Target, a Bet v I/Major latex protein domain-containing protein from Pentapetalae: MGVFTYETEVVTKIPAAKLFNAVILDGDTLLPKIIPQAIKNVELIEGDGGPGSIKKITFGEGYQFKYVKHKVEAVDKENLSYSYSVIEGDALMNNALEKIVYETKVSPSPSGVGSICKSTSKYYTIGEFEIKEEQIKAGKDKSSALYKAIEAYLLANPDAY
Starting binder, a nanobody: QVQLVESGGGLVQAGGSLRLSCAASGRLYSDVVVGWFRQAPGKEREFVAVVLLGDGRTDYAHSVKGRFTISRDNAKNTVYLQMNSLKPEDTAVYYCAVDLFPFVPGGYDYWGQGTQVTVSS

The two are predicted to dock like this:
């Protein structure tokens, strides 16, 4: 058993509080709107959205992952941080993974314009399971592309959040 | 780093069969997903079939389920699409694509150049 830890960092033009509100607090509505081909639906199946809540994410057609369940671990609106774990579903790779834990922090950019979204992901392995550097880079590129799409939406809709 | 080359396309009569191949140059890991997509003239690219290389798990578009079979030969670094009971509406350019990191939704990272399949009535 082991833990693979990866960090990502994405810079946006969106102020930190606005980005956090859109992506973290309203992501269940926003993400299916922006990338419906990837995320078909996000459903709150237990709790009120705070810590301990369970969300089911249904993926779009063409994904080998049909669904996952997220457990919300922590929400800190004051410090703009969020943590959840993947506790069930196809992303656990038929029990190669025990769980995946994601932690995200949004901070104002040092320039005073925009924000930095820093995420840490921890993959808890049961057996032999490796994520190679090329795969990590692909994941970082996808995360960057996702935040670019969110940024474009928020810039085009300045009153939304 | 991954290059994909499709082959096996051609002209076939309705009811016939074709087998497409997607050969990868570069390492495909067991937690990688390979998919087949197609694009007919004037239409958007659409999903056809997908396989997770490690455990062989598959899924199919409704329009091809029961007629098409995706498979892999990891030793040859190749994914196949067996197309049976072909119909004129299956006429399209067929592409294979790889998703190196399926844990983040965002689509496929590398695409092949495509192979033409034409089904005549």
């Amino acid at each position: 058993m082991g833990v693979f830890t990866y960090e990502t960092e994405v810079v946006t033009k969106i102020p930190a509080a606005k980005l956090f509100n859109a992506v973290i607090l309203d992501g269940d509505t926003l993400l299916p709107k922006i990338i419906p081909q990837a995320i078909k639906n996000v459903e709150l199946i237990e709790g009120d959205g705070g810590p301990g809540s369970i969300k089911k994410i249904t993926f779009g057609e063409g994904y080998q992952f049909k669904y996952v369940k997220h457990k919300v671990e922590a929400v800190d609106k004051e410090n703009l941080s969020y943590s959840y774990s993947v506790i069930e579903g196809d992303a656990l790779m038929n029990n190669a993974l025990e769980k995946i834990v994601y932690e995200t922090k949004v901070s104002p950019s040092p320039s005073g314009v925009g924000s930095i979204c820093k995420s840490t992901s921890k993959y808890y392995t049961i057996g032999e399971f490796e994520i190679k550097e090329e795969q990590i880079k692909a994941g970082k590129d996808k995360s960057s592309a996702l935040y670019k799409a969110i940024e474009a939406y928020l810039l085009a809709n300045p009153d939304a959040y | 780093q991954v290059q994909l080359v499709e082959s096996g396309g051609g002209l076939v009569q309705a009811g016939g069969s074709l087998r497409l191949s997607c050969a990868a140059s570069g390492r495909l890991y067991s937690d990688v997903v390979v998919g087949w997509f197609r694009q007919a003239p004037g239409k958007e690219r659409e999903f056809v079939a997908v396989v997770l290389l490690g455990d062989g798990r598959t899924d199919y578009a409704h329009s091809v389920k029961g007629r098409f079979t995706i498979s892999r030969d990891n030793a040859k670094n190749t994914v196949y699409l067996q197309m049976n009971s072909l119909k004129p509406e299956d006429t399209a350019v067929y592409y294979c694509a790889v998703d190196l990191f399926p844990f983040v939704p965002g689509g496929y990272d590398y695409w092949g150049q495509g192979t033409q399949v034409t089904v005549s009535s």

The target belongs to the protein family named after the birch pollen allergen Bet v 1. Nobody measured binding here: every structure and every outcome below was computed by a structure prediction model. Residues are numbered sequentially along each chain, not by an antibody scheme.

The site on the target joined a helix (Glu134 to Ala145) to neighboring loops (Glu61 to Lys66, Phe129 to Lys132) and a short stretch around Asp90 to Leu97. It was mixed in character. Phe65, Met93, Phe129 and Ile131 offered greasy surface, Lys66, Lys132 and Lys142 carried positive charge, and Asp90 and Glu134 carried negative charge. The nanobody met it mainly with its third loop, CDR3, helped by CDR1 and CDR2. Each variant below was compared with the baseline, meaning the best design so far, which at first was the starting binder.

## Variant 1: Tyr108Trp

Assuming the binder acquired Tyr108Trp, the complex with the target was predicted to be about as stable as before, so the baseline stayed. In CDR3, Tyr108 had hydrogen-bonded to the backbone of the target's Gly62. Trp108 made no steady contact with the target. The lost bond was probably worth little, or was offset by a new salt bridge between the binder's Asp59 and the target's Lys66.

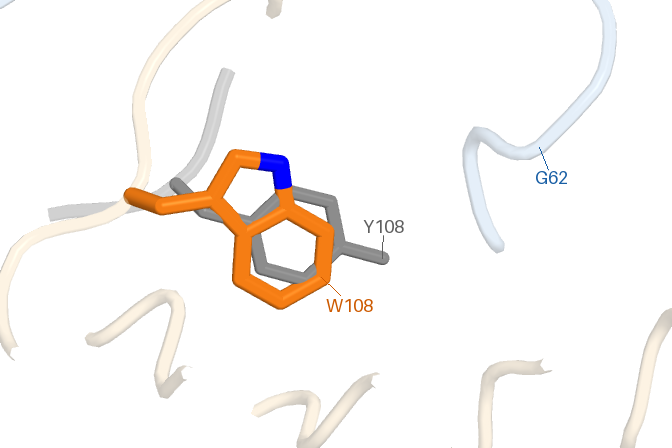
Close-up of Tyr108Trp near the target's Gly62, with the old side chain in gray, the new one in orange and the target in blue. Throughout, dashed lines are the polar contacts of just the one model drawn; a bond that most other predictions lack is treated as absent in the text.

## Variant 2: Tyr29His

With Tyr29His in place, predicted binding to the target was about the same as for the baseline, which was kept. Tyr29, in CDR1, had packed against the target's Lys132 and Gln135; His29 touched only Lys132. The smaller ring gave up one neighbor, apparently at little cost.

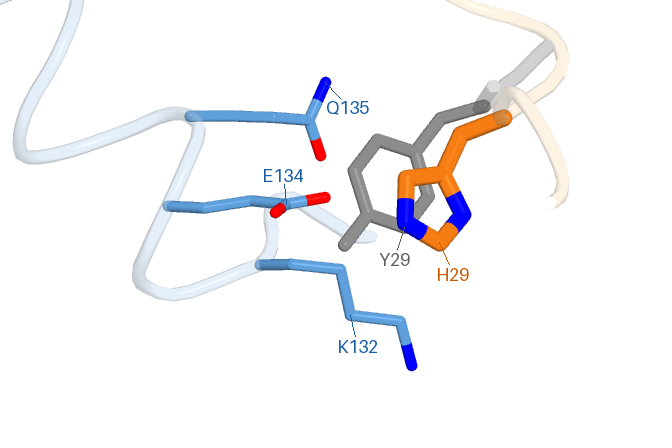
Tyr29His beside the target's Lys132, Glu134 and Gln135.

## Variant 3: Val33His

The binder with Val33His was expected to bind the target about as avidly as the baseline, which did not change. Val33, in CDR1, had rested against the target's Gln64. The larger His33 also reached Phe65, yet the added contact brought no predicted benefit.

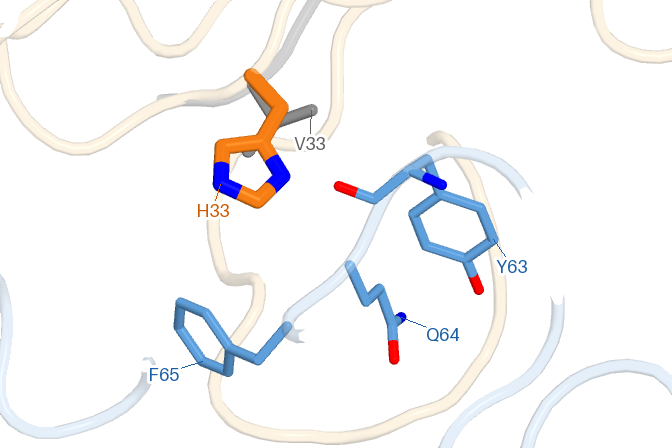
Val33His facing the target's Tyr63, Gln64 and Phe65.

## Variant 4: Leu100Thr and Pro102Thr

Grafting Leu100Thr and Pro102Thr onto the baseline greatly loosened its predicted grip on the target, and the pair was dropped. In CDR3, Leu100 had packed on the target's Glu134 and Ala138, with a backbone hydrogen bond to Gln135, while Pro102 had covered Phe65. The variant gave no pose reliable enough to read contacts from. Thr is more polar than either original, which may have weakened the greasy contacts, but the two swaps cannot be separated.

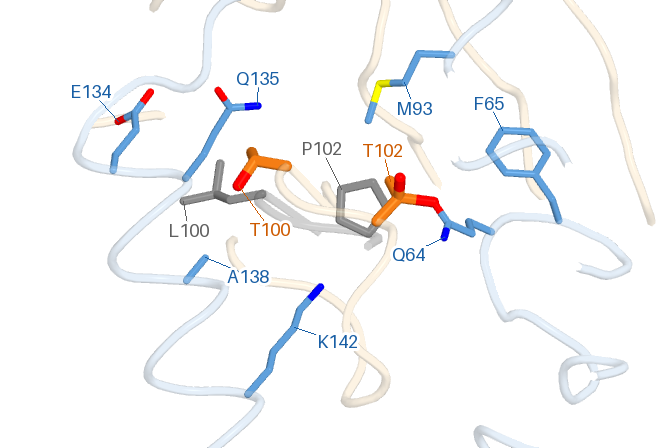
Leu100Thr and Pro102Thr among target residues including Phe65, Glu134, Gln135 and Ala138.

## Variant 5: Arg57Phe and Pro102Gly

The grip of the Arg57Phe and Pro102Gly variant on the target was predicted to loosen, so the baseline held. In CDR2, Arg57 had formed a salt bridge with the target's Asp90; Phe57 packed on Gln64 and Lys66 instead. In CDR3, Gly102 lost Pro102's contact with Phe65 but gained a backbone hydrogen bond to Tyr63. Phe cannot replace Arg's charge, a possible reason for the decline, though Pro102Gly may share the blame.

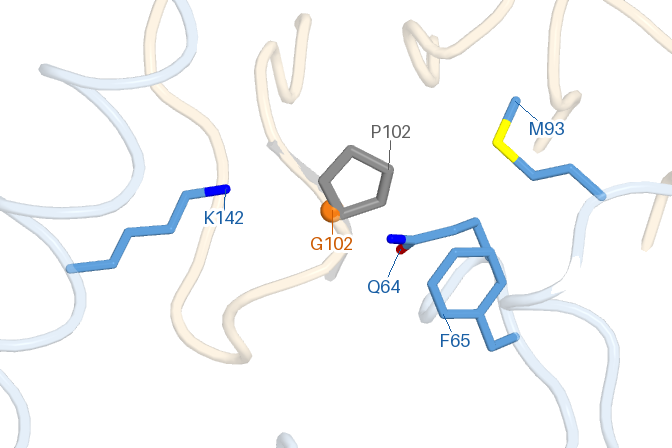
Pro102Gly near the target's Gln64, Phe65, Met93 and Lys142.

## Variant 6: Val32Phe

Assuming the binder acquired Val32Phe, the complex was modelled as about as stable as before, and the baseline remained. Val32, in CDR1, had only grazed the target's Gln135, whereas Phe32 packed on it. Meanwhile the binder's Tyr29 let go of Gln135, so one aromatic ring may simply have taken over from another.

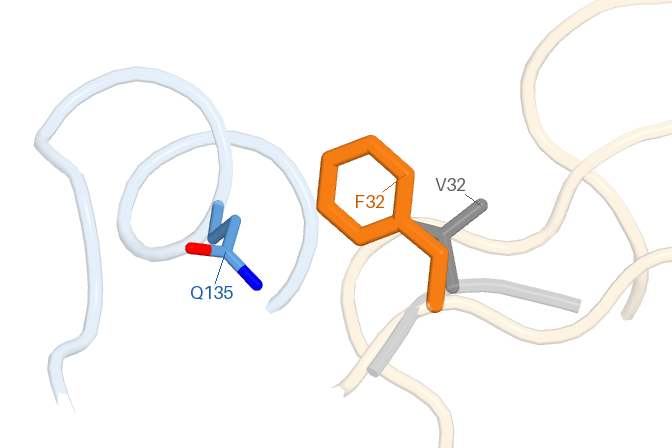
Val32Phe against the target's Gln135.

## Variant 7: Asp31Phe, Arg57Phe and Gly107Asp

With Asp31Phe, Arg57Phe and Gly107Asp in place, predicted binding to the target was far weaker than for the baseline, which stood. Asp31, in CDR1, had hydrogen-bonded to the target's Gln135, Arg57 had paired with Asp90, and Gly107, in CDR3, had made a backbone hydrogen bond to Lys142. No dependable pose emerged for the variant. Phe can supply neither the hydrogen bond nor the charge, which may have contributed, but three swaps at once hide their separate effects.

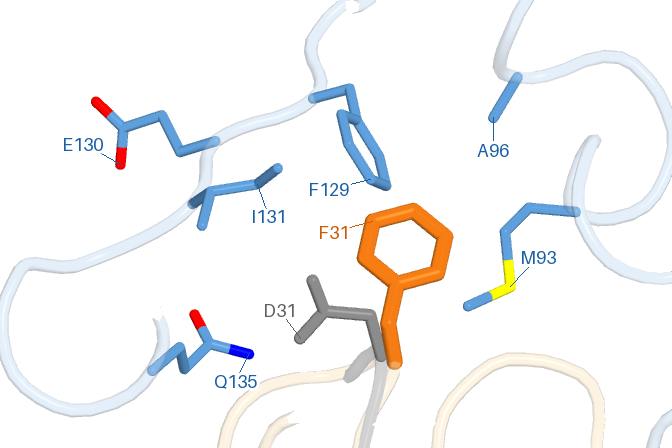
Asp31Phe, laid onto the earlier design's pose, near target residues including Met93, Phe129, Glu130 and Gln135.

## Variant 8: Leu100Ile, Phe103Tyr and Tyr108Gln

The binder with Leu100Ile, Phe103Tyr and Tyr108Gln was expected to bind the target far less avidly than the baseline, so none of the three was kept. All sit in CDR3. Phe103 had been surrounded by the target's Ala91, Met93, Leu97, Ile100, Tyr123 and Phe129. Again the model settled on no trustworthy pose. Tyr would bring a polar hydroxyl into that largely greasy pocket, a plausible source of trouble, but the other swaps may have mattered too.

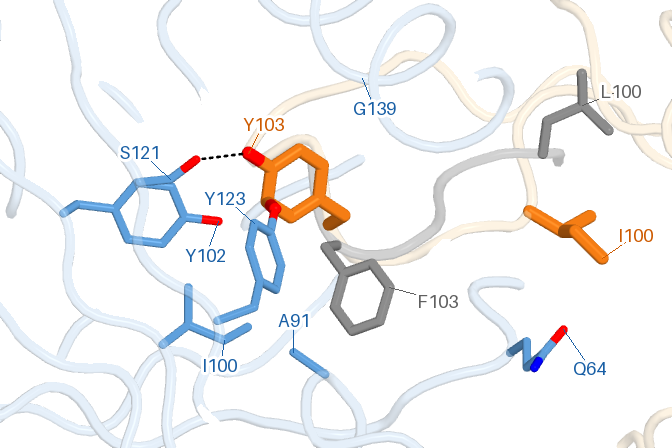
Leu100Ile and Phe103Tyr among target residues including Ala91, Ile100, Tyr123 and Gly139.

## Variant 9: Val50Ile

Grafting Val50Ile onto the baseline left its predicted grip on the target about unchanged, and the baseline carried on. Val50, in CDR2, had packed on the target's Gln64, and Ile50 did the same. The two side chains are alike in character and differ little in size, which fits the small effect.

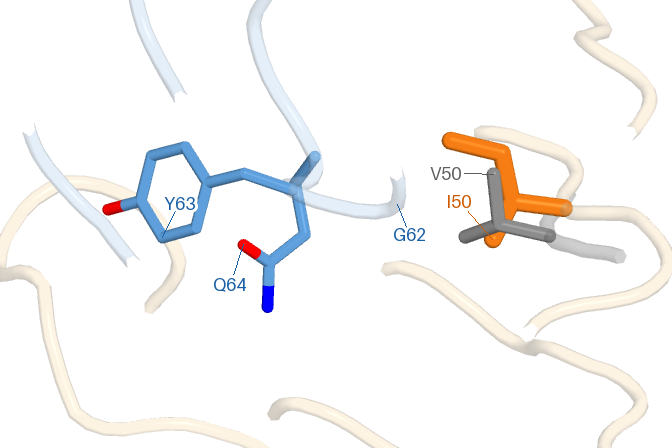
Val50Ile beside the target's Gly62, Tyr63 and Gln64.

## Variant 10: Tyr108Leu

The predicted grip of the Tyr108Leu variant neither tightened nor loosened appreciably, so the baseline stayed put. Leu108 could not make Tyr108's hydrogen bond to the backbone of the target's Gly62, and it found no steady contact of its own. As with Trp108, the binder's Asp59 formed a salt bridge with Lys66. The bond to Gly62 again looked dispensable.

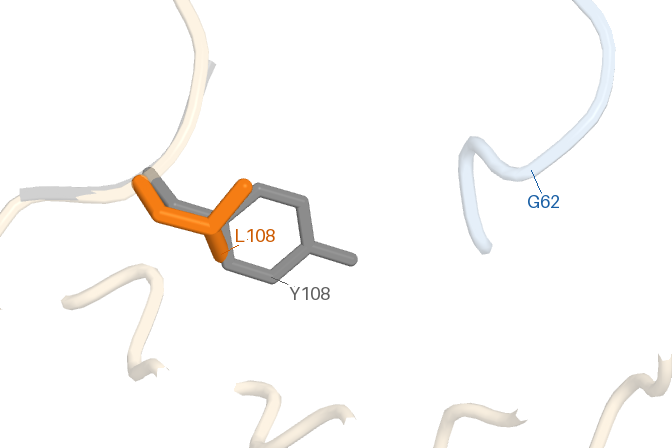
Tyr108Leu near the target's Gly62.

## Variant 11: Val33Ile

Assuming the binder acquired Val33Ile, the complex with the target was predicted to be more stable, and this variant became the new baseline. Val33 had packed on the target's Gln64 alone; Ile33 packed on Gln64 and Phe65. His33 had touched the same two residues without a gain, so the contacts by themselves do not explain the improvement.

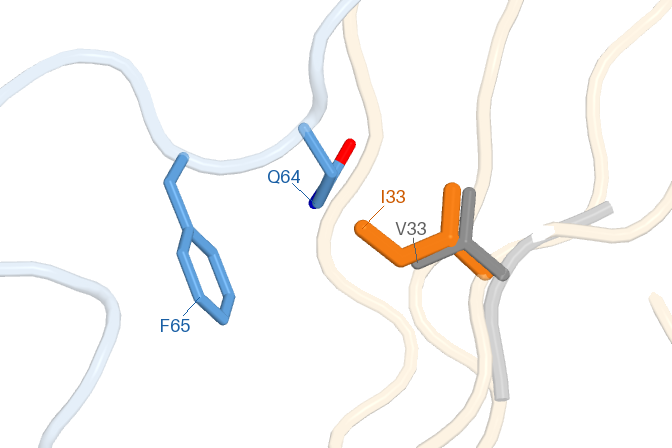
Val33Ile facing the target's Gln64 and Phe65.

## Variant 12: Ile33Ser and Val104Leu

With Ile33Ser and Val104Leu in place, predicted binding to the target was stronger than for the baseline, and both swaps were carried forward. Ser33 exchanged Ile33's packing on the target's Gln64 and Phe65 for a hydrogen bond to Gln64. In CDR3, Leu104 kept Val104's packing on Lys142 and added backbone hydrogen bonds to Tyr63 and Lys142. Those added bonds may have helped, but the share due to each swap is unknown.

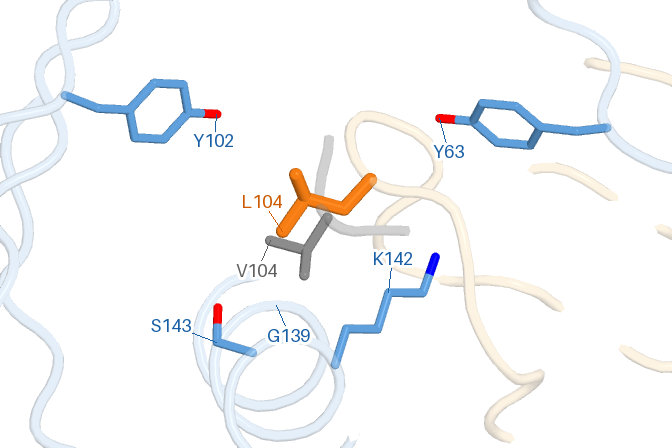
Val104Leu among the target's Tyr63, Tyr102, Gly139, Lys142 and Ser143.

## Variant 13: Ser33Gly and Phe101Gly

The binder with Ser33Gly and Phe101Gly was expected to bind the target far less avidly than the baseline, which was retained. In CDR3, Phe101 had packed on the target's Tyr6, Tyr123, Gln135, Ala138 and Gly139; Gly101 barely met Gln64 and Lys142. Gly33 still reached Gln64, through a backbone hydrogen bond. Gly has no side chain with which to fill Phe101's place, the likelier cause, though the swaps were not tested apart.

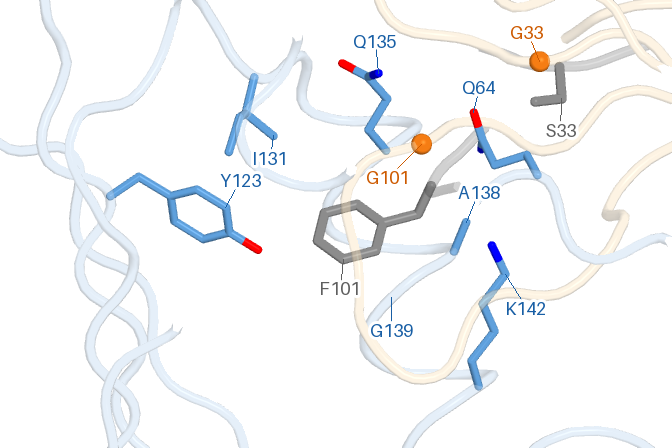
Ser33Gly and Phe101Gly near target residues including Gln64, Tyr123, Gln135, Ala138 and Lys142.

## Variant 14: Asp31Asn, Val32Ala and Gly107Gln

Grafting Asp31Asn, Val32Ala and Gly107Gln onto the baseline improved its predicted grip on the target, and all three became part of the new baseline. Asn31 kept the hydrogen bond to the target's Gln135 and added one to the backbone of Glu130, while losing Asp31's packing on Met93 and Phe129. Ala32 made no steady contact. Gln107 packed on Lys142, which Gly107 had scarcely met. The longer Gln side chain and the new bond from Asn31 may both have helped; the credit cannot be divided.

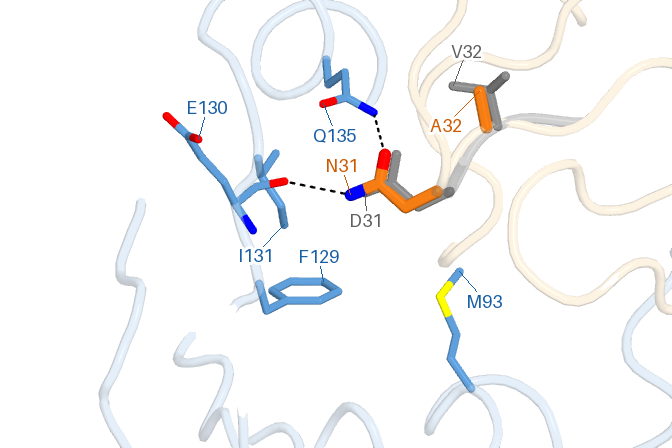
Asp31Asn and Val32Ala beside the target's Met93, Phe129, Glu130, Ile131 and Gln135.

## Variant 15: Asp59Val

The predicted grip of the Asp59Val variant on the target stayed about the same, and the baseline was unchanged. Asp59, in CDR2, had formed a salt bridge with the target's Lys66. Val59, which has no charge, packed on Gln64 instead. That new contact may have made up for the lost charge pair.

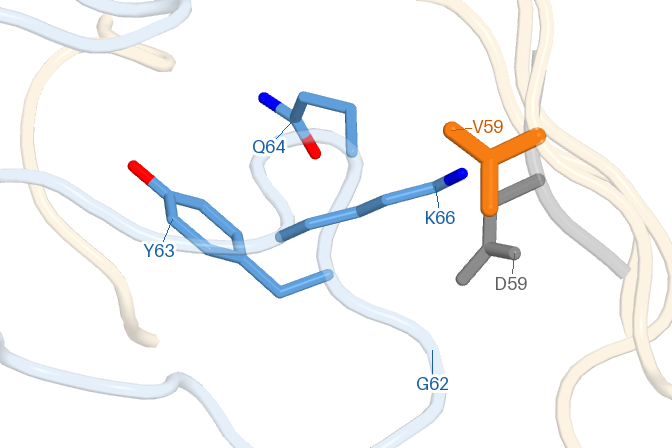
Asp59Val near the target's Gly62, Tyr63, Gln64 and Lys66.

## Variant 16: Asp99Ala, Tyr108Trp and Tyr110Phe

Assuming the binder acquired Asp99Ala, Tyr108Trp and Tyr110Phe, the complex was predicted to be far less stable, so the baseline survived. All three sit in CDR3. Ala99 lost Asp99's salt bridge with the target's Lys142, and Phe110 lost Tyr110's hydrogen bond to Glu134. Trp108 did bond to the backbone of Gly62. The missing charge and hydroxyl are reasonable suspects, but the swaps came together.

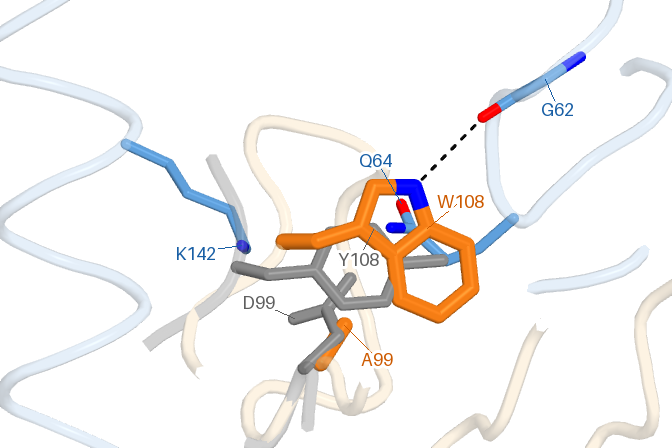
Asp99Ala and Tyr108Trp near the target's Gly62, Gln64 and Lys142.

## Variant 17: Phe101Arg

With Phe101Arg in place, predicted binding to the target was about the same as for the baseline, which again stood. Arg101 kept packing on the target's Ile131, Gln135, Ala138 and Gly139, and added hydrogen bonds to Tyr6, Tyr123 and the backbone of Gln135. Elsewhere, the binder's Arg57 lost its contacts with Asp90. Arg's long, polar side chain may have replaced the ring's packing with hydrogen bonds.

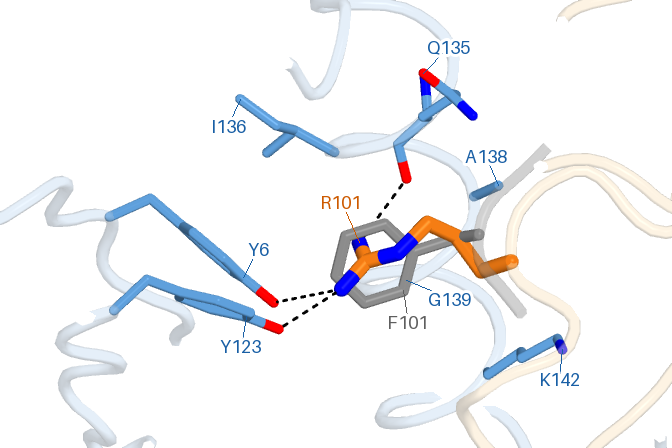
Phe101Arg among target residues including Tyr6, Tyr123, Gln135, Ala138 and Lys142.

## The final design

The best design overall was the baseline set by variant 14. It differed from the starting binder by Asp31Asn, Val32Ala, Val33Ser, Val104Leu and Gly107Gln, and was predicted to bind far better.

Final binder: QVQLVESGGGLVQAGGSLRLSCAASGRLYSNASVGWFRQAPGKEREFVAVVLLGDGRTDYAHSVKGRFTISRDNAKNTVYLQMNSLKPEDTAVYYCAVDLFPFLPGQYDYWGQGTQVTVSS

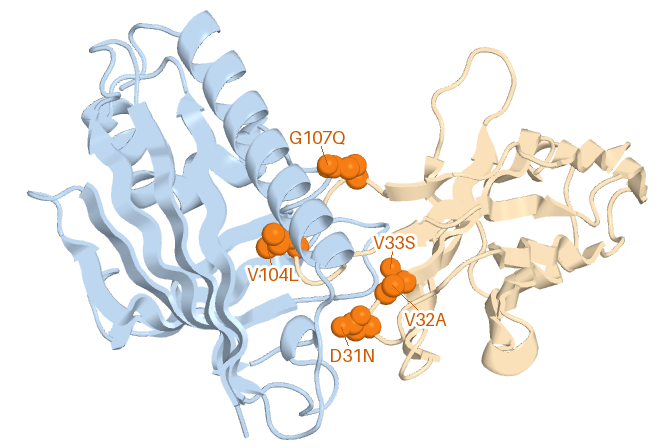
The whole final complex, with the target in pale blue, the binder in pale orange and the side chains that differ from the start as orange spheres.

## What this target wants from a binder

The predictions favored a CDR3 that lies along the target's helix and reaches into the greasy surface beside it. Position 101 seemed to need a sizeable side chain: Phe and Arg served about equally, while Gly appeared in a variant that failed badly. Leu100 and Phe103 filled greasy contacts, and the variants that altered them fared much worse, though never through a single swap.

Charge and polarity mattered around the rim. Asp99 faced the target's Lys142, and Arg57 faced Asp90. Keeping both is the cautious choice, although the evidence comes from combined swaps and Arg57 lost its contacts in variant 17 without a clear penalty. At position 31, a polar Asn that can hydrogen-bond to Gln135 and Glu130 looked suitable, while Phe appeared only in a failed combination. Leu104 and Gln107, both near Lys142, belonged to improved variants, but neither was tested alone.

Other positions were forgiving. Tyr29, Val50, Asp59 and Tyr108 each accepted a single swap with little predicted change. Position 33 had no simple rule: Ile helped alone, and Ser came with a further gain alongside Leu104. The predictions advise against stripping CDR3 of its large side chains or removing several polar contacts at once.